# Mutating a nanobody against the phosphocarrier protein HPr

The target is the phosphocarrier protein HPr from Pirellulales: MSSPAAQRVVVISDKDPLGLHIRPAEQFVRLAMKFPCEIEVVRESVRADGKSIMHMLTLGAEPGAQLRLEARGEEAEQALDALARFIENGFVLDQTEGQPPADAGGG

The starting nanobody, numbered sequentially rather than by an antibody scheme: QVQLVESGGGLVRTGGSLRLSCAASGSSSNFLVFKWYRQAPGLQREWIATIYSRGSPKYASSVEGRFTGSRENEETVYLYLNNLEPEDTAVYYCEVFDIDSLEDYWGQGTQVTVSS

Structure prediction before any mutation:
């Protein structure tokens, strides 16, 4: 990989005390898969395929962790804009945060 | 549950213009990525535009320069169809991916007919 077409540095929001755990990782991967470009996520020296939930979980990214998002190919910039916003907004949790969920079977 | 309603289709003459709209309801997700597709009679559904939460939309080469997408707000997008040609006749659909439900949702479609 000679050079990425786009990159962003983001910080895991402290709104989710578990960081990049299984649910946010799944959301990240599913959003990343809407774009045709290659996406990688780097934490310190660990590099993960942004379209692989297994890889993303290996990052062990806690709240406050700094991640570098890299994308190459078509729609790379747009993909990183979407993914960075997702991470920085605390994984776009339900707006009823702070109240018990009324519908556990949503979706 | 996200529901999409497309509107703005109709009959226009060659060279005319239309504005299509797509309104989502039933979810308050901030990360709705909207896509426009069309399906002409006897052809496969064709992607034509993607409207992101921010930044410039992306277009298929077949419509670039003639169609313009824009975002009104979190739940509503437009597709401006300019310099329409008979080959643009199709049912136009919008699709949204809702990150909260991890589902893709489609509207019922709106018919665009371009007469010579």
């Amino acid at each position: 990989m000679s050079s990425p077409a786009a990159q962003r540095v983001v910080v895991i929001s402290d709104k989710d005390p578990l960081g990049l755990h299984i649910r946010p990782a799944e959301q990240f991967v599913r959003l990343a898969m809407k774009f045709p470009c290659e996406i990688e996520v780097v934490r310190e020296s660990v590099r993960a395929d942004g379209k692989s939930i297994m890889h993303m979980l290996t990052l062990g990214a806690e709240p406050g962790a700094q991640l570098r998002l890299e994308a190459r190919g078509e729609e790379a910039e747009q993909a990183l804009d979407a993914l960075a916003r997702f991470i920085e907004n605390g994984f776009v949790l339900d707006q009823t945060e702070g109240q018990p969920p009324a519908d556990a079977g949503g979706g | 549950q996200v529901q999409l309603v497309e509107s703005g289709g109709g009959l226009v003459r060659t060279g005319g213009s239309l504005r299509l709209s797509c309104a989502a309801s039933g979810s308050s997700s901030n990360f709705l990525v909207f896509k426009w597709y069309r399906q002409a009679p006897g052809l496969q559904r064709e992607w034509i535009a993607t409207i992101y939460s921010r930044g410039s939309p992306k277009y298929a080469s077949s419509v670039e320069g003639r169609f313009t997408g824009s975002r009104e707000n979190e739940e509503t997008v437009y597709l401006y169809l300019n310099n329409l040609e008979p080959e643009d006749t199709a049912v136009y659909y919008c699709e949204v991916f809702d990150i909260d439900s991890l589902e893709d949702y489609w509207g019922q479609g709106t018919q665009v007919t371009v007469s010579s």

All structures and changes in binding described here were computed, not measured in the lab.

## Candidate 1: S28L

S28L was predicted to be strongly deleterious. The binder's S28, in CDR1, only grazed the target's Q95, and with leucine there the complex could not be modelled with confidence. Such a marginal contact did not explain so large a loss. The starting design remained the parent sequence.

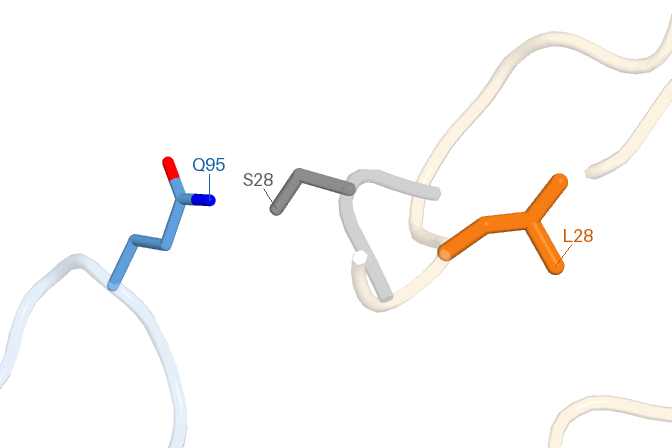
S28L overlaid on the parent's pose near target Q95, with the old side chain in gray, the new one in orange and target residues in blue. Only one of the repeated predictions is pictured each time, with dashes for its possible hydrogen bonds; the text counts only contacts that most of the models share.

## Candidate 2: S53W and L102W

S53W and L102W together ranked far worse and were dropped. In CDR2, S53 had brushed the target's R85. In CDR3, L102 had packed against target E26, Q27 and R30, and made a backbone hydrogen bond to R30. No reliable pose emerged with the tryptophans. Their bulk may have crowded the helical surface, but either could have been responsible.

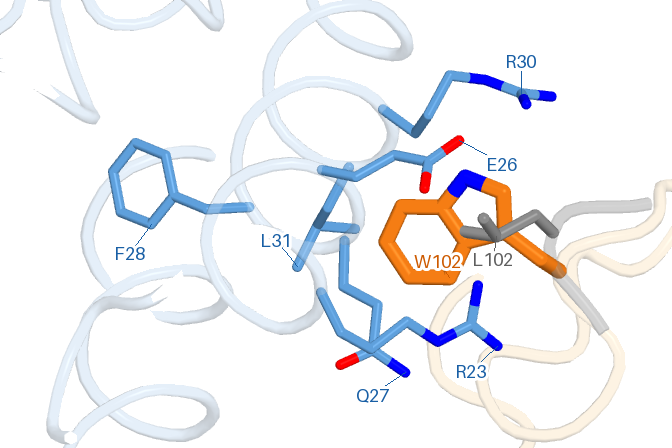
L102W overlaid on the parent's pose, with target R23, E26, Q27, F28, R30 and L31.

## Candidate 3: F97I

F97I was computed to be highly unfavorable. The CDR3 phenylalanine had rested on the target's R30 and K34, whereas the isoleucine variant had no dependable placement. Arginine and lysine have long, greasy stems and charged tips that both suit an aromatic face, which a shorter, branched side chain probably could not replace. F97 stayed.

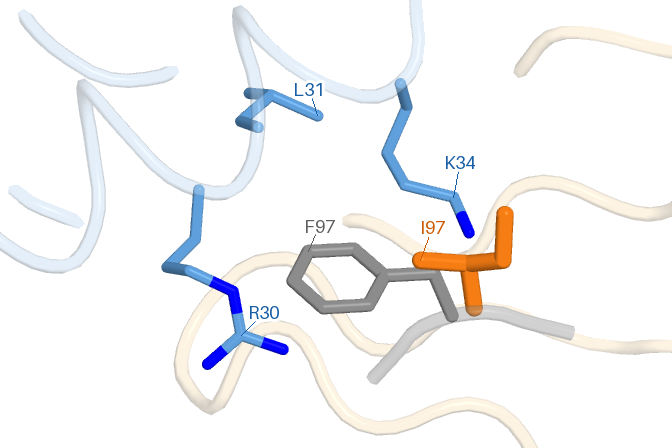
F97I overlaid on the parent's pose beside target R30, L31 and K34.

## Candidate 4: S29Q

S29Q was predicted to be beneficial. Serine at this CDR1 position had made no consistent contact, while glutamine packed on the target's V92 and hydrogen-bonded to its backbone. The longer side chain apparently reached a loop whose main chain offered a partner for its amide. A salt bridge between binder E95 and target K34 was lost, but the candidate still became the parent sequence.

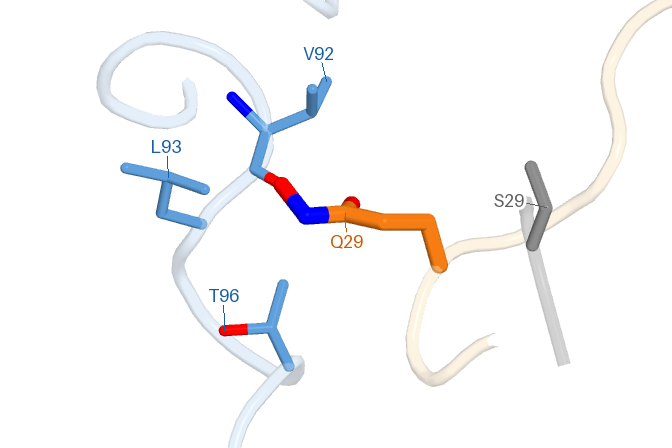
S29Q with target V92, L93 and T96.

## Candidate 5: S28L

S28L, now alongside Q29, again ranked far worse and was discarded. S28 still only skimmed the target's Q95, and leucine again left the binding mode uncertain. The repeat suggested that this position matters for something other than direct contact, perhaps the shape of CDR1.

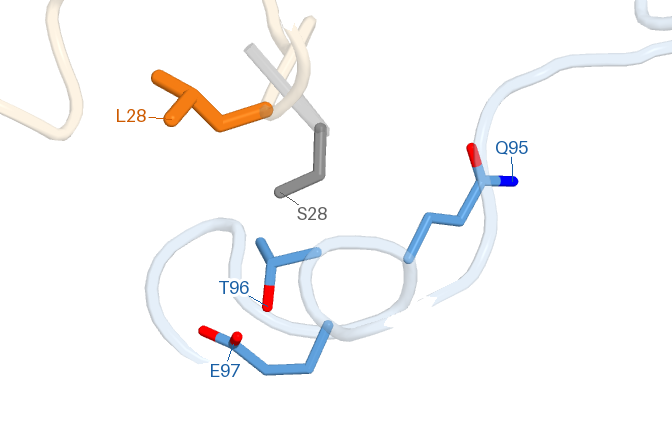
S28L overlaid on the parent's pose near target Q95, T96 and E97.

## Candidate 6: S28G and L102R

The pairing of S28G with L102R was predicted to be very damaging, and it gave no trustworthy pose. Glycine could have loosened CDR1, where S28 lay at the edge of target Q95. Arginine replaced the leucine that covered target E26, Q27 and R30, and may have put positive charge too near R30. The two effects could not be separated, and neither mutation was kept.

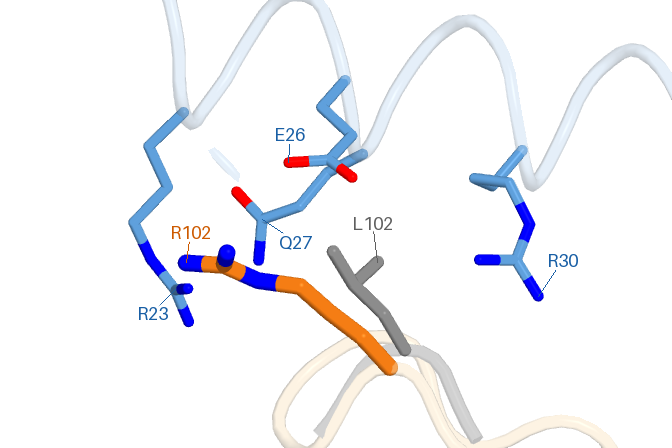
L102R overlaid on the parent's pose, with target R23, E26, Q27 and R30.

## Candidate 7: K35E

K35E was computed to be strongly unfavorable. In the parent sequence, the binder's K35 in CDR1 made only light contact with the target's K34. An acid near that lysine might look attractive, yet no convincing complex was obtained. One possible reason is that the acidic E75 of the target also lies in this region. The lysine was retained.

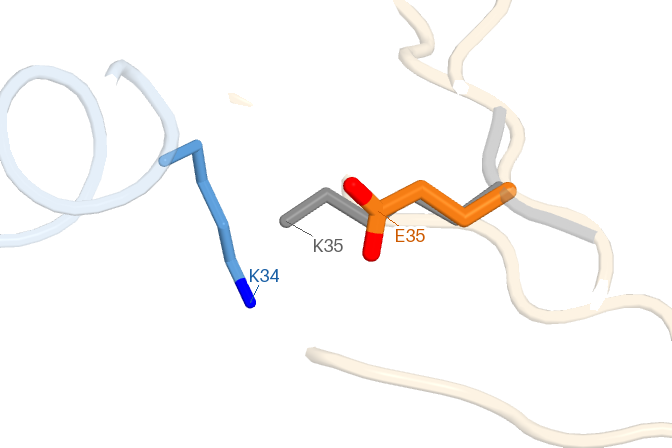
K35E overlaid on the parent's pose next to target K34.

## Candidate 8: L32W

L32W was predicted to be neutral. The CDR1 leucine had packed on the target's L31, and tryptophan extended that packing to R85, F86 and L93 as the pose shifted. This largely hydrophobic patch could evidently accept a big ring, but the shift may have offset the added contact. The parent sequence did not change.

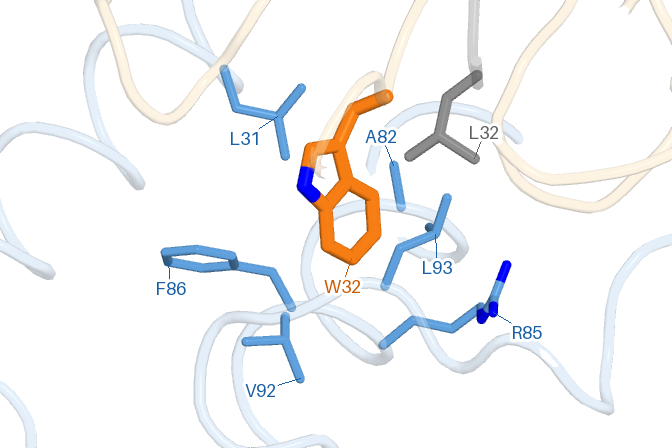
L32W among target L31, A82, R85, F86, V92 and L93.

## Candidate 9: R54Y

R54Y ranked much worse and was rejected. R54, in CDR2, had packed on the target's D81 and formed a salt bridge with it, and the tyrosine variant could not be placed reliably. A neutral ring cannot pair with a carboxylate as arginine does, so the missing charge was a plausible cause.

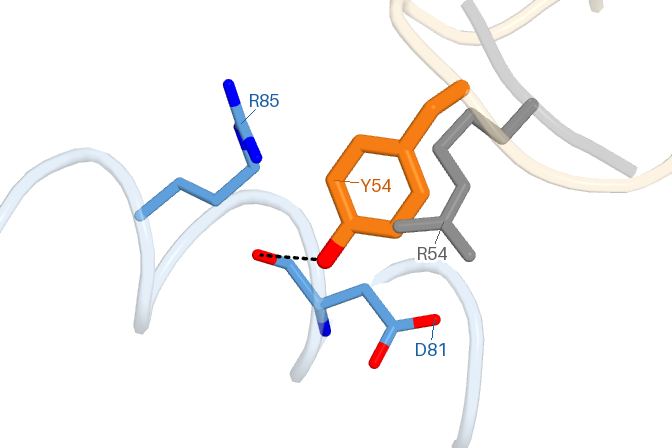
R54Y with target D81 and R85.

## Candidate 10: Q29R and I99Y

Q29R combined with I99Y was predicted to be severely deleterious, with no well-defined pose. The first mutation replaced the glutamine that held target V92. The second enlarged a CDR3 residue that had packed on target Q27, L31 and F86 and bonded to Q27 through its backbone. Either a poorly suited charge or an oversized ring could have been to blame, and both mutations were left behind.

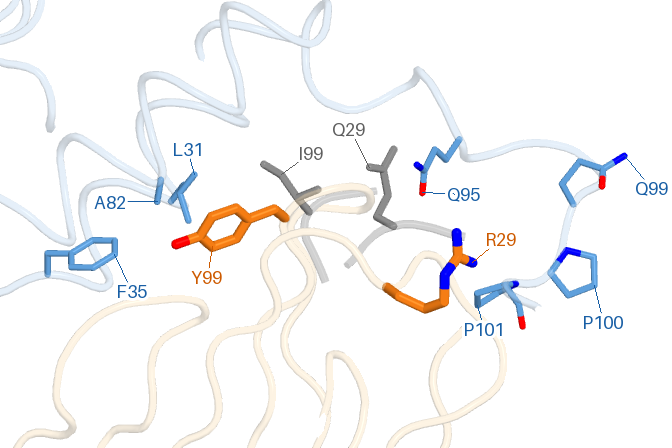
I99Y and Q29R overlaid on the parent's pose, with target residues including L31, F35, A82 and Q95.

## Candidate 11: L32F and Y52D

L32F and Y52D jointly ranked far worse, so the parent sequence stood. L32 had lain against target L31, while Y52 in CDR2 had packed on target F35, E75 and Q78 and hydrogen-bonded to E75. The new pose was too uncertain to interpret. Since position 32 had accepted tryptophan, the aspartate was the likelier culprit, removing nonpolar surface and adding negative charge near E75, though it was not tested alone.

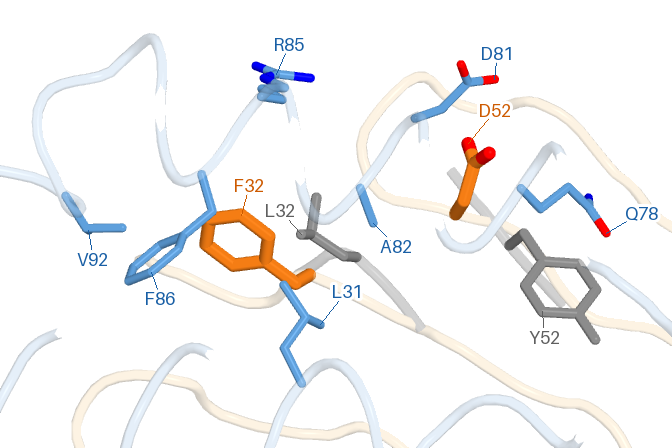
L32F and Y52D, with target residues including L31, Q78, D81, R85 and F86.

## Candidate 12: V33F

V33F was predicted to be highly damaging and was not adopted. The CDR1 valine had just reached the target's F35. A second aromatic ring might have stacked there, but the complex no longer had a credible pose. There may have been too little room, either at the interface or within the nanobody.

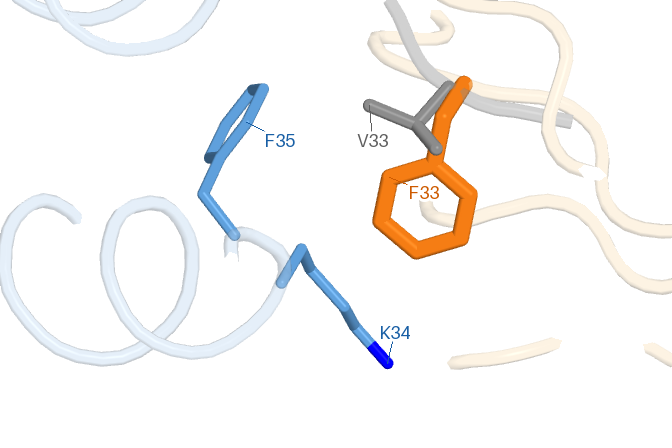
V33F overlaid on the parent's pose beside target K34 and F35.

## Candidate 13: Y52W

Y52W was computed to be very unfavorable. The binder's tyrosine had fitted against target F35, E75 and Q78, with a hydrogen bond to E75, and no firm placement was found for the tryptophan variant. The wider double ring was probably too large for this site. Tyrosine remained in the parent sequence.

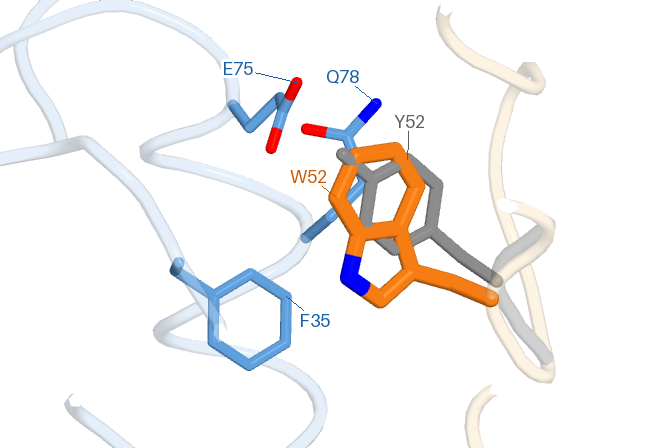
Y52W overlaid on the parent's pose, with target F35, E75 and Q78.

## Candidate 14: N30S and I99L

N30S together with I99L was predicted to be advantageous, and this became the parent sequence. In CDR1, position 30 traded a faint contact with target R85 for an equally faint one with N89. L99 kept the backbone hydrogen bond to target Q27 and the packing on Q27 and F86, but no longer packed on L31. Elsewhere, binder L32 gained packing on target F86, and binder K58 on target E74. The loops may have settled more comfortably, although neither mutation could be credited individually.

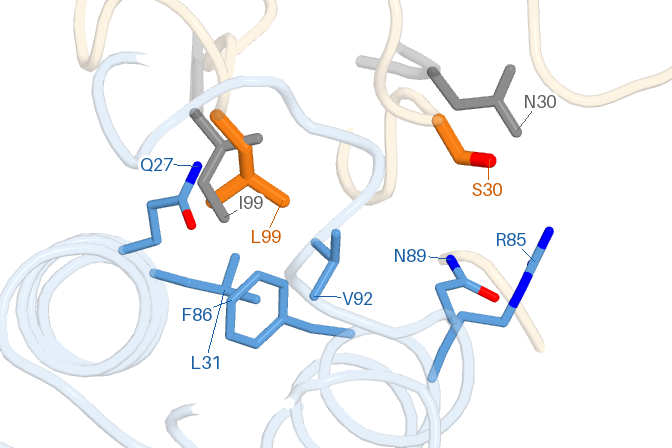
I99L and N30S with target Q27, L31, R85, F86, N89 and V92.

## Candidate 15: R54Y and L99D

R54Y plus L99D ranked worse and was set aside. The nanobody took a different pose. Its R54 had sat near the like-charged target R8 in the parent model, whereas Y54 packed on target I22 and hydrogen-bonded to its backbone. D99 abandoned target Q27 and F86 to pack on and hydrogen-bond with target S52, I53 and M54, the latter two through their backbones. An aspartate suits exposed backbone amides better than a phenyl ring, which may have encouraged the move.

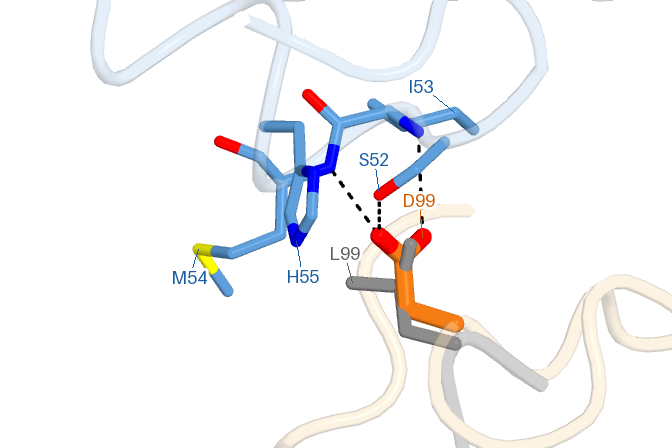
L99D beside target S52, I53, M54 and H55, with the parent binder overlaid on the candidate's pose.

## Candidate 16: S56T

S56T was predicted to be tolerated, with no real gain. Serine and threonine at this CDR2 position both made only glancing contact with the target's Q78, so the extra methyl group seemed to have little to do. Serine was kept.

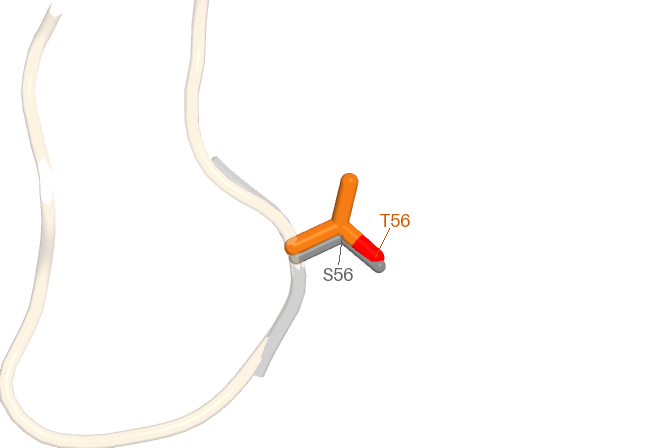
S56T, with no target residue near enough to be drawn.

## Candidate 17: Y52I

Y52I was computed to be favorable and entered the parent sequence. Isoleucine kept the packing on target F35 and Q78 and added D81, while giving up tyrosine's contacts with E75. The binder's T50 now hydrogen-bonded to E75, its K35 bonded to the backbone of target K34, and its R54 formed a salt bridge with target E88. Binder K58 lost its salt bridges to target E74 and E75 and its packing on E74. A compact hydrophobic side chain plausibly let CDR2 seat better, which would also fit the results with tryptophan and aspartate.

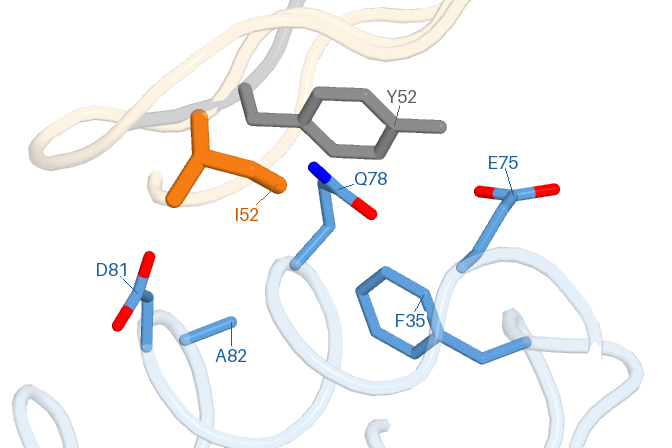
Y52I with target F35, E75, Q78, D81 and A82.

## Candidate 18: S53R and D100E

S53R with D100E was predicted to be strongly deleterious and was not carried forward. Binder S53 had hydrogen-bonded to the target's R85, while R53 packed against it and brought like charges together. In CDR3, E100 preserved the backbone hydrogen bond to target R23 and escaped D100's closeness to the acidic target D94. Binder Q29 gained packing on target E97, but binder L32 lost target F86, and the salt bridge from binder R54 to target E88 disappeared. Repulsion between the arginines was the more obvious suspect, though the pairing left this unproven.

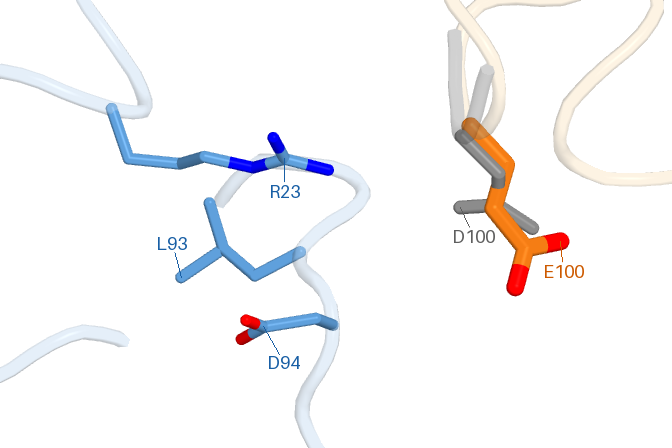
D100E with target R23, L93 and D94.

## Candidate 19: K58Y

K58Y ranked about the same. The CDR2 lysine had packed on target E75 and Q78, and tyrosine added E74, but the salt bridge between binder R54 and target E88 was lost. The gain and the loss may have cancelled out, and lysine stayed.

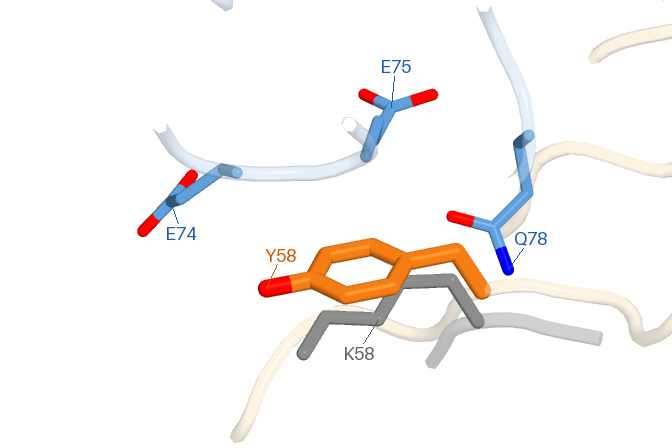
K58Y with target E74, E75 and Q78.

## What the predictions favor against HPr

The best design was candidate 17, carrying S29Q, N30S, Y52I and I99L. It ranked far better than the starting nanobody, and its interface was predicted with confidence.

Its sequence was: QVQLVESGGGLVRTGGSLRLSCAASGSSQSFLVFKWYRQAPGLQREWIATIISRGSPKYASSVEGRFTGSRENEETVYLYLNNLEPEDTAVYYCEVFDLDSLEDYWGQGTQVTVSS

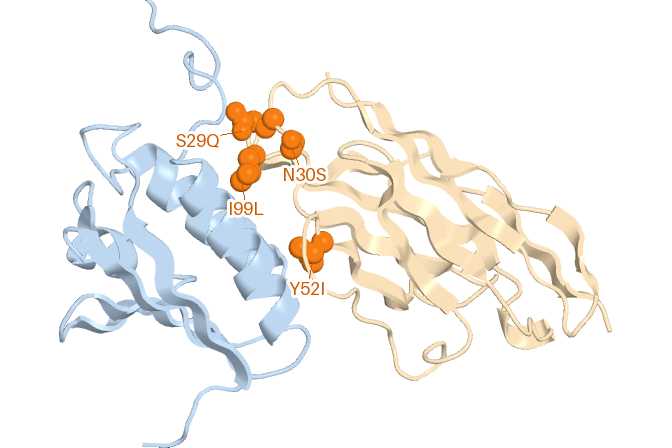
The whole final complex, with the target in pale blue, the binder in pale orange and side chains that differ from the start as orange spheres.

On the target helix running from R23 to K34, the predictions favored a hydrophobic CDR3 with acidic support. Binder F97 covered target R30, L31 and K34, and isoleucine was a poor substitute. Binder L99 packed on target Q27 and F86, and binder L102 on E26, Q27 and R30. The backbone of this loop hydrogen-bonded to the helix, while binder E95 and D104 paired with target K34.

Around target F35, Q78 and D81, the preferred residue at binder position 52 was a compact hydrophobic one. Nearby, the models favored a small hydrogen-bonding S53 facing target R85, and positive charge at binder positions 35 and 54, which ended up paired with target E75 and E88. At the edge of the site, a glutamine at binder position 29 was preferred to serine for reaching target V92.

The predictions argued against extra bulk at binder positions 28, 33 and 52, an acid at 35, and tyrosine at 54. Large or charged replacements at 53, 99 and 102 also looked risky, although they were only tested in pairs. Positions 32, 56 and 58 accepted the single substitutions tried, but touching more of the target there brought no predicted gain in binding.